A nanobody against a Planctomycete-type cytochrome c domain

An arginine stood on a loop of our target, offering a binder both a positive charge and a long stem to lean against. Beside it lay a helical patch rich in leucine and isoleucine, and beyond that a loop bearing a phenylalanine. The target was a Planctomycete-type cytochrome c domain-containing protein from unclassified Gammaproteobacteria, and the binder was a nanobody.

The target sequence: MRHRRSIFGSLILSATVLVLSACDKAPPEPQVSFSKDVQPILARHCLECHAGGEGTKASGLKLTNYDEVMQGTKFGPVIKPGDSLSSTLMILVEGRANSAINMPHGDRPPLSAEEIKTLRLWIEQGAKNN

The starting nanobody: QVQLQESGGGLVQPGGSLRLSCTASESISSLDSMGWYRQISGKERELVARIIIADGRLDYSDSVKGRFTITRDNTKNTVYLQMNSLKRGDTAVYYCNALRRIRGLFDSIWGQGTQVTVSS

This is the structural model for those sequences.
């Protein structure tokens, strides 16, 4: 007759360390360049009026280079570095004001969603002259 | 300066409802817009809903269309956000925002934020 051995095989608690990957955060956004990414958008949409034209005559705003962009209108800056939501440039190009004053004016096409994102990220990253 | 007072946040189960209020210290009929943004933990502040005061346009983010409704009461200088069918992904700090136009620039005013937590 074979007797039974009690195997206290001691179930060593396999504390499976559950390494939970924290994947909740979106990937970091790439660095946005003023000269390569932002300035072409401004040239495409803004410079007809904001390089000495009627928009510049009305507000003093020139968007032809970094220093002019950061100087803003005769009443003050249109960029608040690090705060795109409070920047007048973004308020107007995102259509957050009434339709009579949003930019671009008239029957000009709005900026694309990708162009808006590029401007937003540049401002959020500090609106650098990069 | 315009000041904003938010209320109505709290803890709610998935599928539940909350109503947020934001009261301005001045007449909202003189503002350019009022609305709500939210900050989900680890993300940038994003639009939820807004009213363009002068033309009555309502803007909603795609993630809340059909579930959230923004309304206003000019006599109380208040906007409301009715949040229905809440999901865990709606957990955030909700900020009231107002825009006031000043000589072609904007004064952007923020409330202190109210926490909304959707959990089971």
């Amino acid at each position: 007759m074979r007797h039974r051995r009690s195997i206290f095989g001691s179930l060593i608690l396999s504390a499976t360390v559950l390494v939970l990957s924290a994947c909740d955060k979106a990937p970091p956004e790439p660095q946005v360049s003023f000269s390569k990414d932002v300035q072409p958008i401004l040239a495409r949409h803004c410079l007809e009026c904001h390089a000495g034209g009627e928009g510049t005559k009305a507000s003093g705003l020139k968007l032809t280079n970094y220093d002019e962009v950061m100087q803003g209108t005769k009443f003050g800056p249109v960029i608040k570095p690090g705060d795109s939501l409070s920047s007048t440039l973004m308020i107007l190009v995102e259509g957050r004001a009434n339709s009579a004053i949003n930019m671009p004016h008239g029957d000009r096409p709005p900026l694309s969603a990708e162009e808006i994102k590029t401007l937003r990220l540049w401002i959020e990253q500090g609106a650098k002259n990069n | 300066q315009v000041q904003l007072q938010e209320s109505g946040g709290g803890l709610v189960q998935p599928g539940g409802s909350l109503r947020l209020s934001c009261t301005a210290s001045e007449s909202i009929s003189s503002l350019d817009s009022m609305g709500w943004y939210r900050q989900i933990s680890g993300k940038e502040r994003e639009l939820v809903a807004r009213i363009i005061i002068a033309d009555g346009r309502l803007d909603y983010s795609d993630s809340v269309k059909g579930r959230f409704t923004i309304t206003r009461d000019n006599t109380k200088n208040t906007v409301y956000l009715q949040m229905n069918s809440l999901k865990r992904g709606d957990t955030a700090v909700y900020y009231c925002n107002a825009l006031r136009r000043i000589r072609g620039l904007f004064d952007s005013i923020w409330g202190q934020g109210t926490q909304v937590t959707v959990s089971s």

Every structure and binding outcome here was predicted on a computer, and none was measured. Residues were numbered sequentially along each chain, without an antibody numbering scheme.

That arginine was the target's R96, and the nanobody's CDR2 faced its loop. CDR3 lay across the helical patch and reached the target's F75, while framework residues covered the target's L85. At each step a script made a mutation in the baseline, meaning the best design so far, and the variant was compared with it.

1. We began with L58T in CDR2, where the leucine had no lasting contact with the target. All told, the variant was predicted to bind more weakly, and we kept the starting design. The threonine made no lasting contact either, although the binder's S33 gained a hydrogen bond to the backbone of target R96. The contacts did not explain the loss.

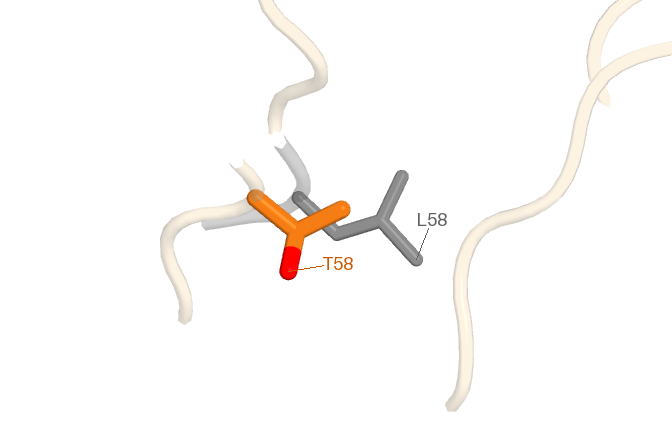
The L58T site, with no target residue near enough to draw; close-ups show the old side chain in gray, the new in orange and target residues in blue. These views use one predicted model apiece and draw its polar contacts as dashes; the text counts only contacts that most of the models share.

2. F106Y added a hydroxyl to a CDR3 ring that nestled among target T88, I91, L92, A97 and I101, while its backbone hydrogen-bonded to T88. Our model suggested that the mutation hindered recognition, so it was dropped. Tyrosine kept the backbone bond but no longer packed against T88 or I101. This largely nonpolar pocket probably accommodated the extra polar group poorly.

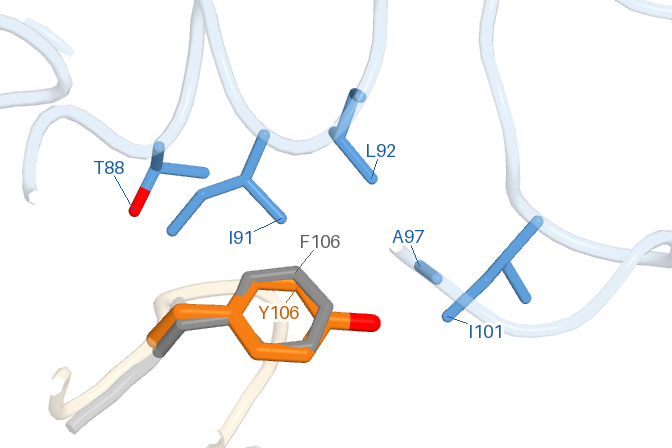
F106Y with target T88, I91, L92, A97 and I101.

3. R50Q replaced a CDR2 arginine that lay against target R96, bringing like charges together. Set against the baseline, its predicted binding was superior, and it became the new baseline. Glutamine only grazed R96, which now formed a hydrogen bond with the binder's framework Y37. Relief of charge repulsion was the likely benefit, and it came despite the loss of a salt bridge between binder E44 and target R120.

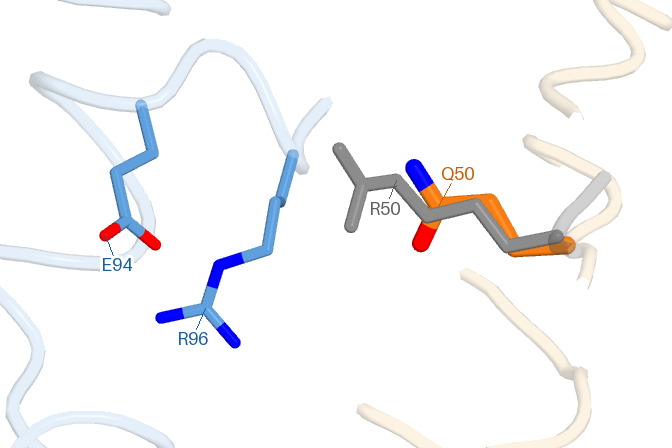
R50Q with target E94 and R96.

4. R57M changed another CDR2 arginine, this one hydrogen-bonded to the target's G95 backbone and to S99. The variant bound more weakly in the prediction and was set aside. Methionine found no stable contact, and the binder's D55 also lost its hydrogen bond to S99. Methionine had much of arginine's reach, so the missing hydrogen-bond donors seemed the likely cause.

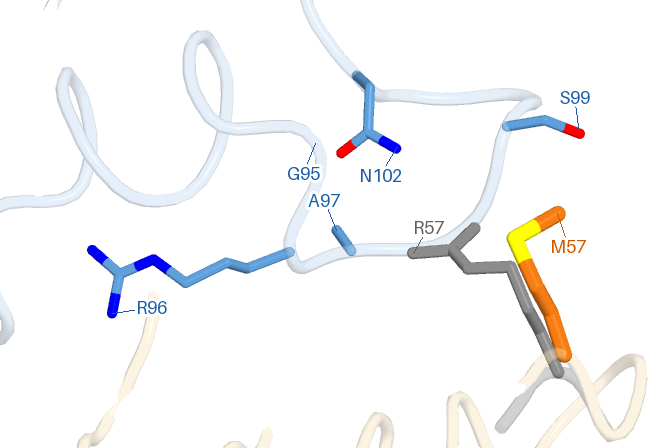
R57M with target G95, R96, A97, S99 and N102.

5. I52L moved a branch in a CDR2 side chain that lightly brushed target R96, A97 and N98. Our model suggested that this severely hindered recognition, and isoleucine stayed. Leucine packed against R96 alone. With size and polarity essentially unchanged, shape was the natural suspect, though such modest contact changes hardly accounted for so large an effect.

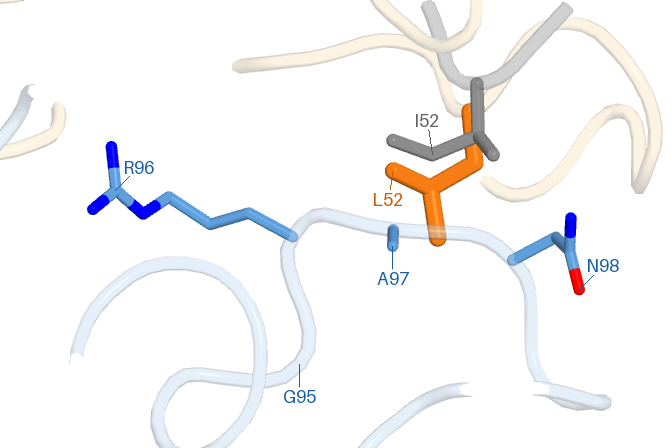
I52L with target G95, R96, A97 and N98.

6. S108A removed the hydroxyl from a CDR3 serine that touched target S86 and hydrogen-bonded to it. Its computed binding was superior to the baseline's, and we carried it forward alongside R50Q. Alanine still sat against S86. Elsewhere, binder L99 came to rest on target R96, and binder E44 was no longer close to the like-charged target E124. Those shifts may have helped, and the serine's bond may have done little to repay the cost of shedding water.

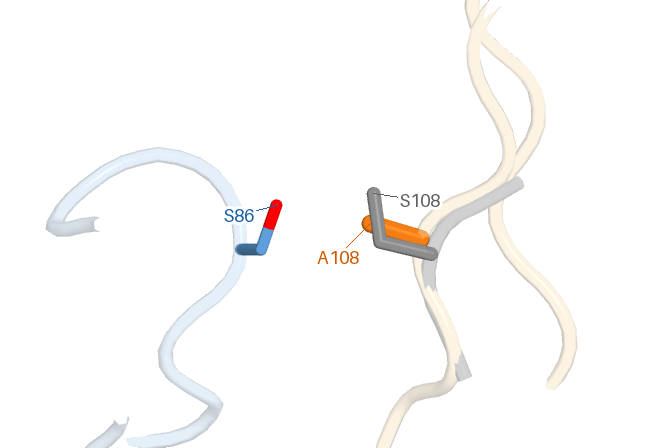
S108A with target S86.

7. R101E reversed the charge of a CDR3 residue that leaned on the target's I101. All told, the variant was predicted to bind about as well as before, so the baseline stood. Glutamate had no persistent contact with the target. Apparently neither the positive charge nor this bit of packing contributed much.

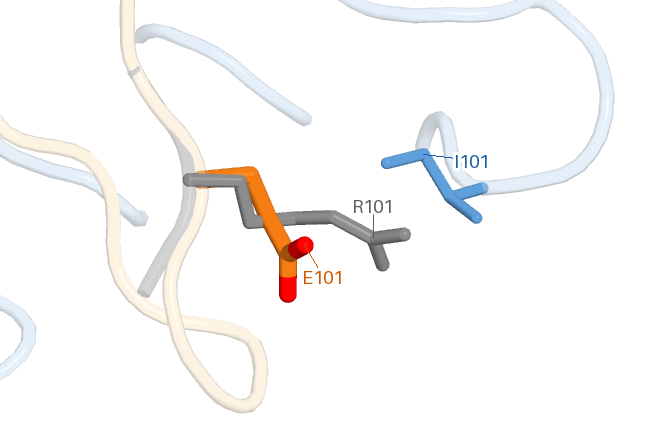
Binder mutation R101E with target I101.

8. A54T enlarged a CDR2 alanine that only skimmed target N98. Our model suggested that the mutation enhanced recognition, and it joined R50Q/S108A in the baseline. Threonine hydrogen-bonded to N98, and the neighboring binder D55 now packed against that asparagine too, although binder L99 lost its contact with R96. The new hydroxyl plausibly gave the asparagine's amide a partner that a methyl group could not provide.

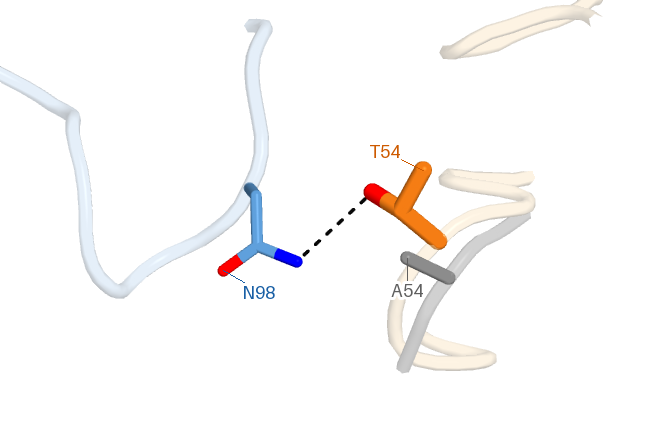
A54T with target N98.

9. F106E put a carboxylate in place of the CDR3 ring, which in this baseline contacted target I91, L92, A97 and I101. Predicted binding was inferior, and the mutation was not kept. The backbone bond to T88 survived, but glutamate packed only against I91, and binder L105 lost touch with T88. A charged group was probably costly in these greasy surroundings, and it left much of the pocket unfilled.

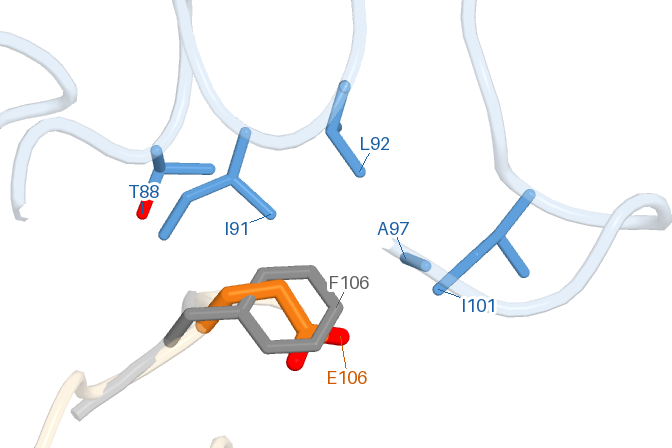
F106E with target T88, I91, L92, A97 and I101.

10. F106I swapped the same ring, with the same contacts, for a smaller nonpolar side chain. The variant was computed to bind more weakly, so phenylalanine remained. Isoleucine held the T88 backbone bond and reached I91 and I101, but missed L92 and A97. Binder Q50 gained a bond to the R96 backbone and binder L99 met A97, while binder D55 and L105 lost packing against N98 and T88, respectively. Hydrophobicity without the ring's breadth seemed insufficient.

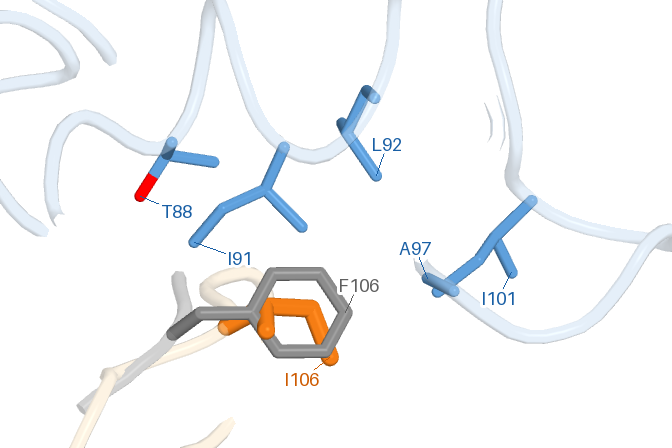
F106I with target T88, I91, L92, A97 and I101.

11. F106T placed a small polar residue where the ring had spanned target I91, L92, A97 and I101. Our model suggested that it greatly hindered recognition, and we discarded it. Threonine packed against I91 only, and binder Q50 and L99 gained the same contacts as in the previous step. Every replacement had preserved the backbone bond to T88, so the losses pointed to side-chain fit, with threonine probably both too small and too polar.

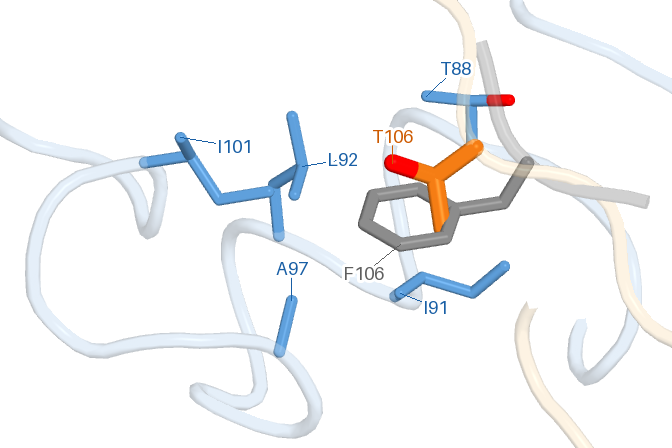
F106T with target T88, I91, L92, A97 and I101.

12. T54S took a methyl group from the CDR2 threonine that hydrogen-bonded to target N98. Set against the baseline, its predicted binding was essentially indistinguishable, and threonine stayed. Serine kept the bond, although binder D55 lost its packing on N98 and its bond to the S99 backbone. This supported the idea that the hydroxyl was the useful part of position 54.

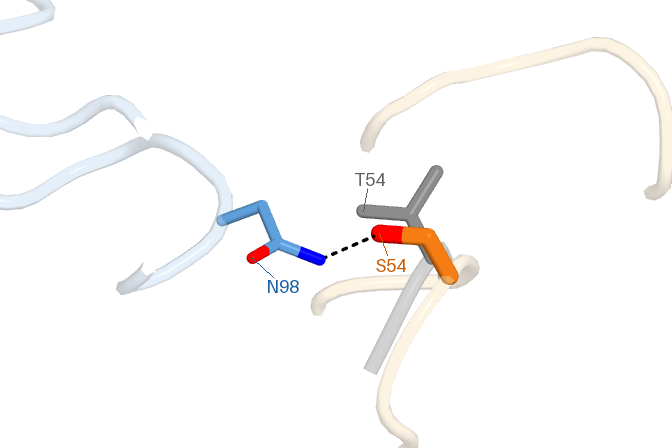
T54S with target N98.

13. Q50W introduced a bulky ring where the CDR2 glutamine made only glancing contact with target G95 and R96. All told, the variant was modelled to bind more weakly, and we retained glutamine. Yet tryptophan packed against R96 and bonded to its backbone, while binder D32 gained contacts with A97 and N98, and binder S33 with R96. These additions did not explain the decline. Perhaps bulk pressed against R96 was unfavorable, as it may also have been with the original arginine.

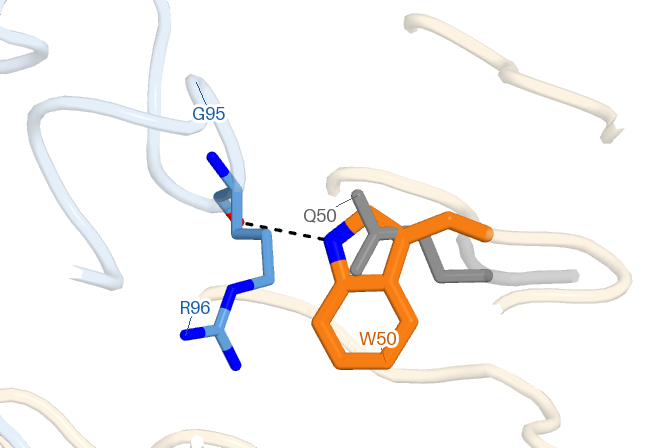
Q50W with target G95 and R96.

14. D55E lengthened a CDR2 aspartate that rested on target N98 and hydrogen-bonded to the S99 backbone. Our model suggested little effect on recognition, so the baseline was unchanged. Glutamate kept those interactions and added packing and further hydrogen bonding with S99. Any benefit may have been offset by the cost of ordering a more flexible side chain.

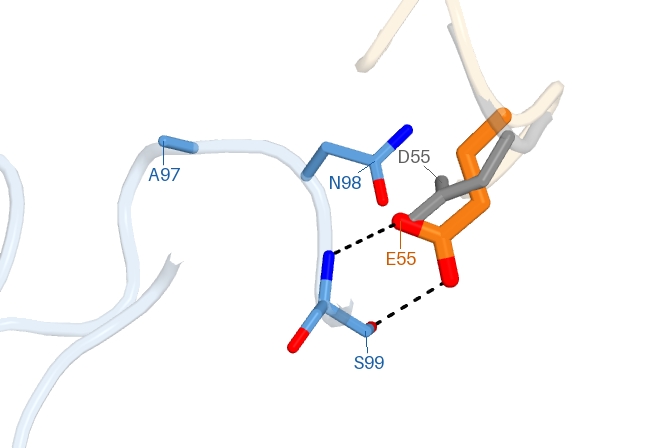
D55E with target A97, N98 and S99.

15. L105Y put an aromatic ring in place of a CDR3 leucine lodged against target F75, G76 and T88. Its computed binding was inferior to the baseline's, and it went no further. Tyrosine still touched F75 and T88 but lost G76. The larger, flat ring probably could not settle as closely against the loop at that glycine.

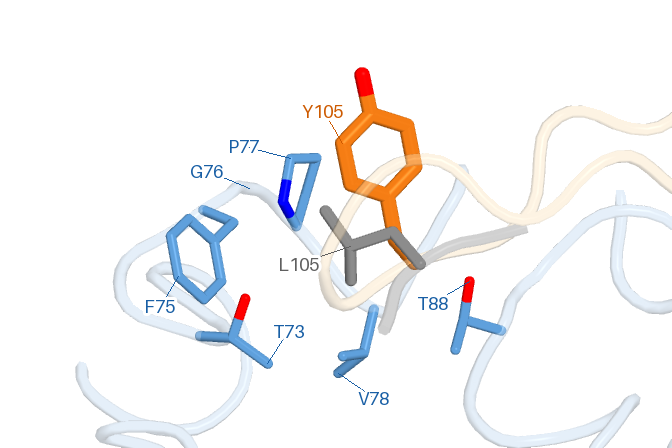
L105Y with target T73, F75, G76, P77, V78 and T88.

16. R103V shortened and neutralized a CDR3 arginine that lay against target F75. The variant was predicted to bind more weakly, so arginine was retained. Valine also touched F75, leaving no lost partner to explain the result. One possibility was that arginine's long stem and positive charge suited the aromatic ring better than a short branched group did.

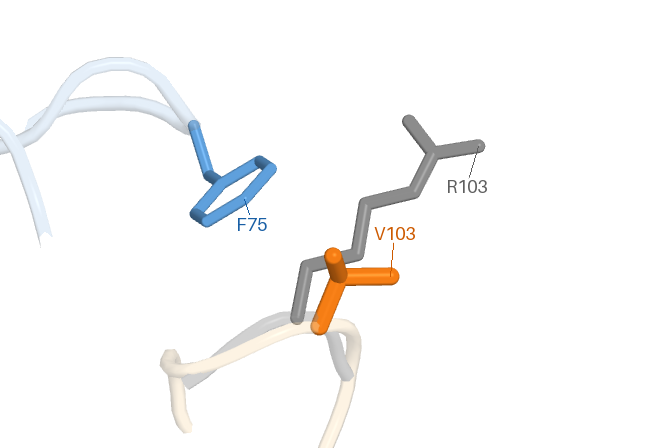
R103V with target F75.

17. R57L returned to the CDR2 arginine, which by then hydrogen-bonded to target S99 and to the backbones of G95 and A97. Our model suggested that the mutation hindered recognition, and it was rejected. Like methionine, leucine established no lasting contact. Both results implied that this stretch of loop called for a side chain able to donate hydrogen bonds.

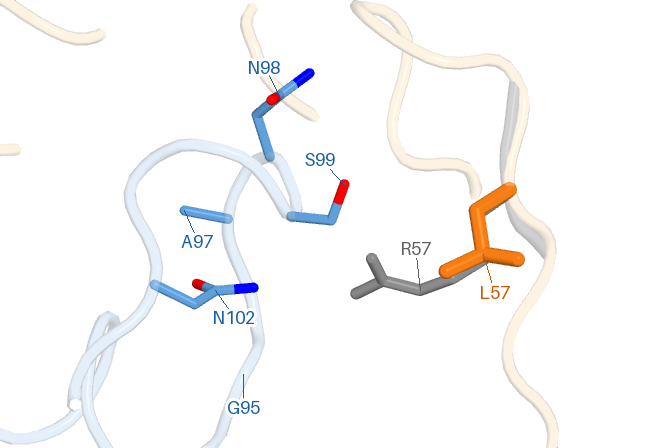
R57L with target G95, A97, N98, S99 and N102.

18. L105F brought a ring without a hydroxyl to the CDR3 leucine's place against target F75, G76 and T88. Predicted binding was far inferior to the baseline's, and leucine stayed. Phenylalanine touched only T88, having lost both F75 and G76. Tyrosine's hydroxyl was therefore unlikely to have been its main problem; both rings seemed the wrong shape, and the one that also lost F75 fared worse.

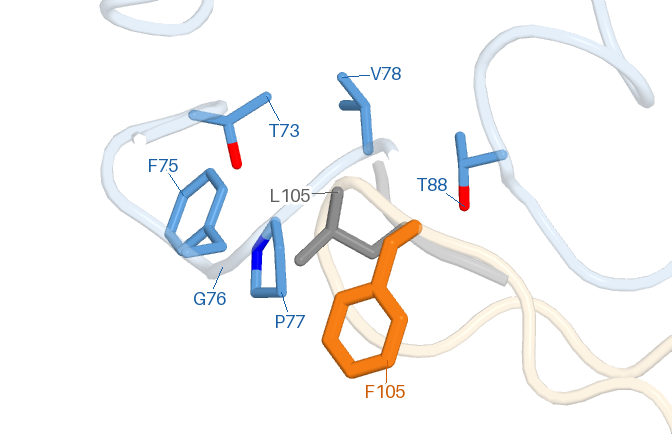
L105F with target T73, F75, G76, P77, V78 and T88.

The best design overall was R50Q/A54T/S108A. It was predicted to bind far better than the starting nanobody, and its interface was modelled with confidence.

The final sequence: QVQLQESGGGLVQPGGSLRLSCTASESISSLDSMGWYRQISGKERELVAQIIITDGRLDYSDSVKGRFTITRDNTKNTVYLQMNSLKRGDTAVYYCNALRRIRGLFDAIWGQGTQVTVSS

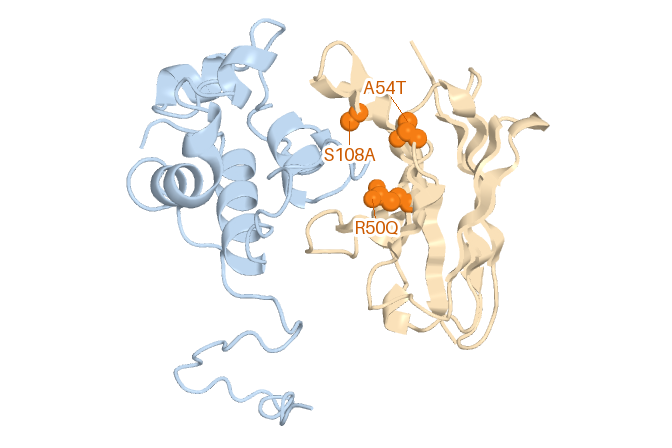
The whole final complex, with the target in pale blue, the binder in pale orange and the side chains that differ from the start as orange spheres.

So what did this target want from a binder? In CDR3, the predictions favored phenylalanine at 106, filling the pocket of target I91, L92, A97 and I101, over smaller, more polar or charged side chains. They favored leucine over aromatic rings at 105, arginine over valine at 103 beside target F75, and alanine over serine at 108. Binder position 101 tolerated either charge. Binder Y37, R45 and W110 covered target L85, and L99 met target I91, but these positions went untested.

Along the target's R96 loop, the predictions favored specific polar partners in CDR2: arginine at 57 to bond with the backbone and S99, a small hydroxyl-bearing residue at 54 for N98, and either acidic residue at 55. They also favored keeping isoleucine at 52 and leucine at 58, for less evident reasons. The choices to avoid were a nonpolar side chain at 57 and a positive or bulky one at 50, where a neutral glutamine that left R96 room was predicted to serve best.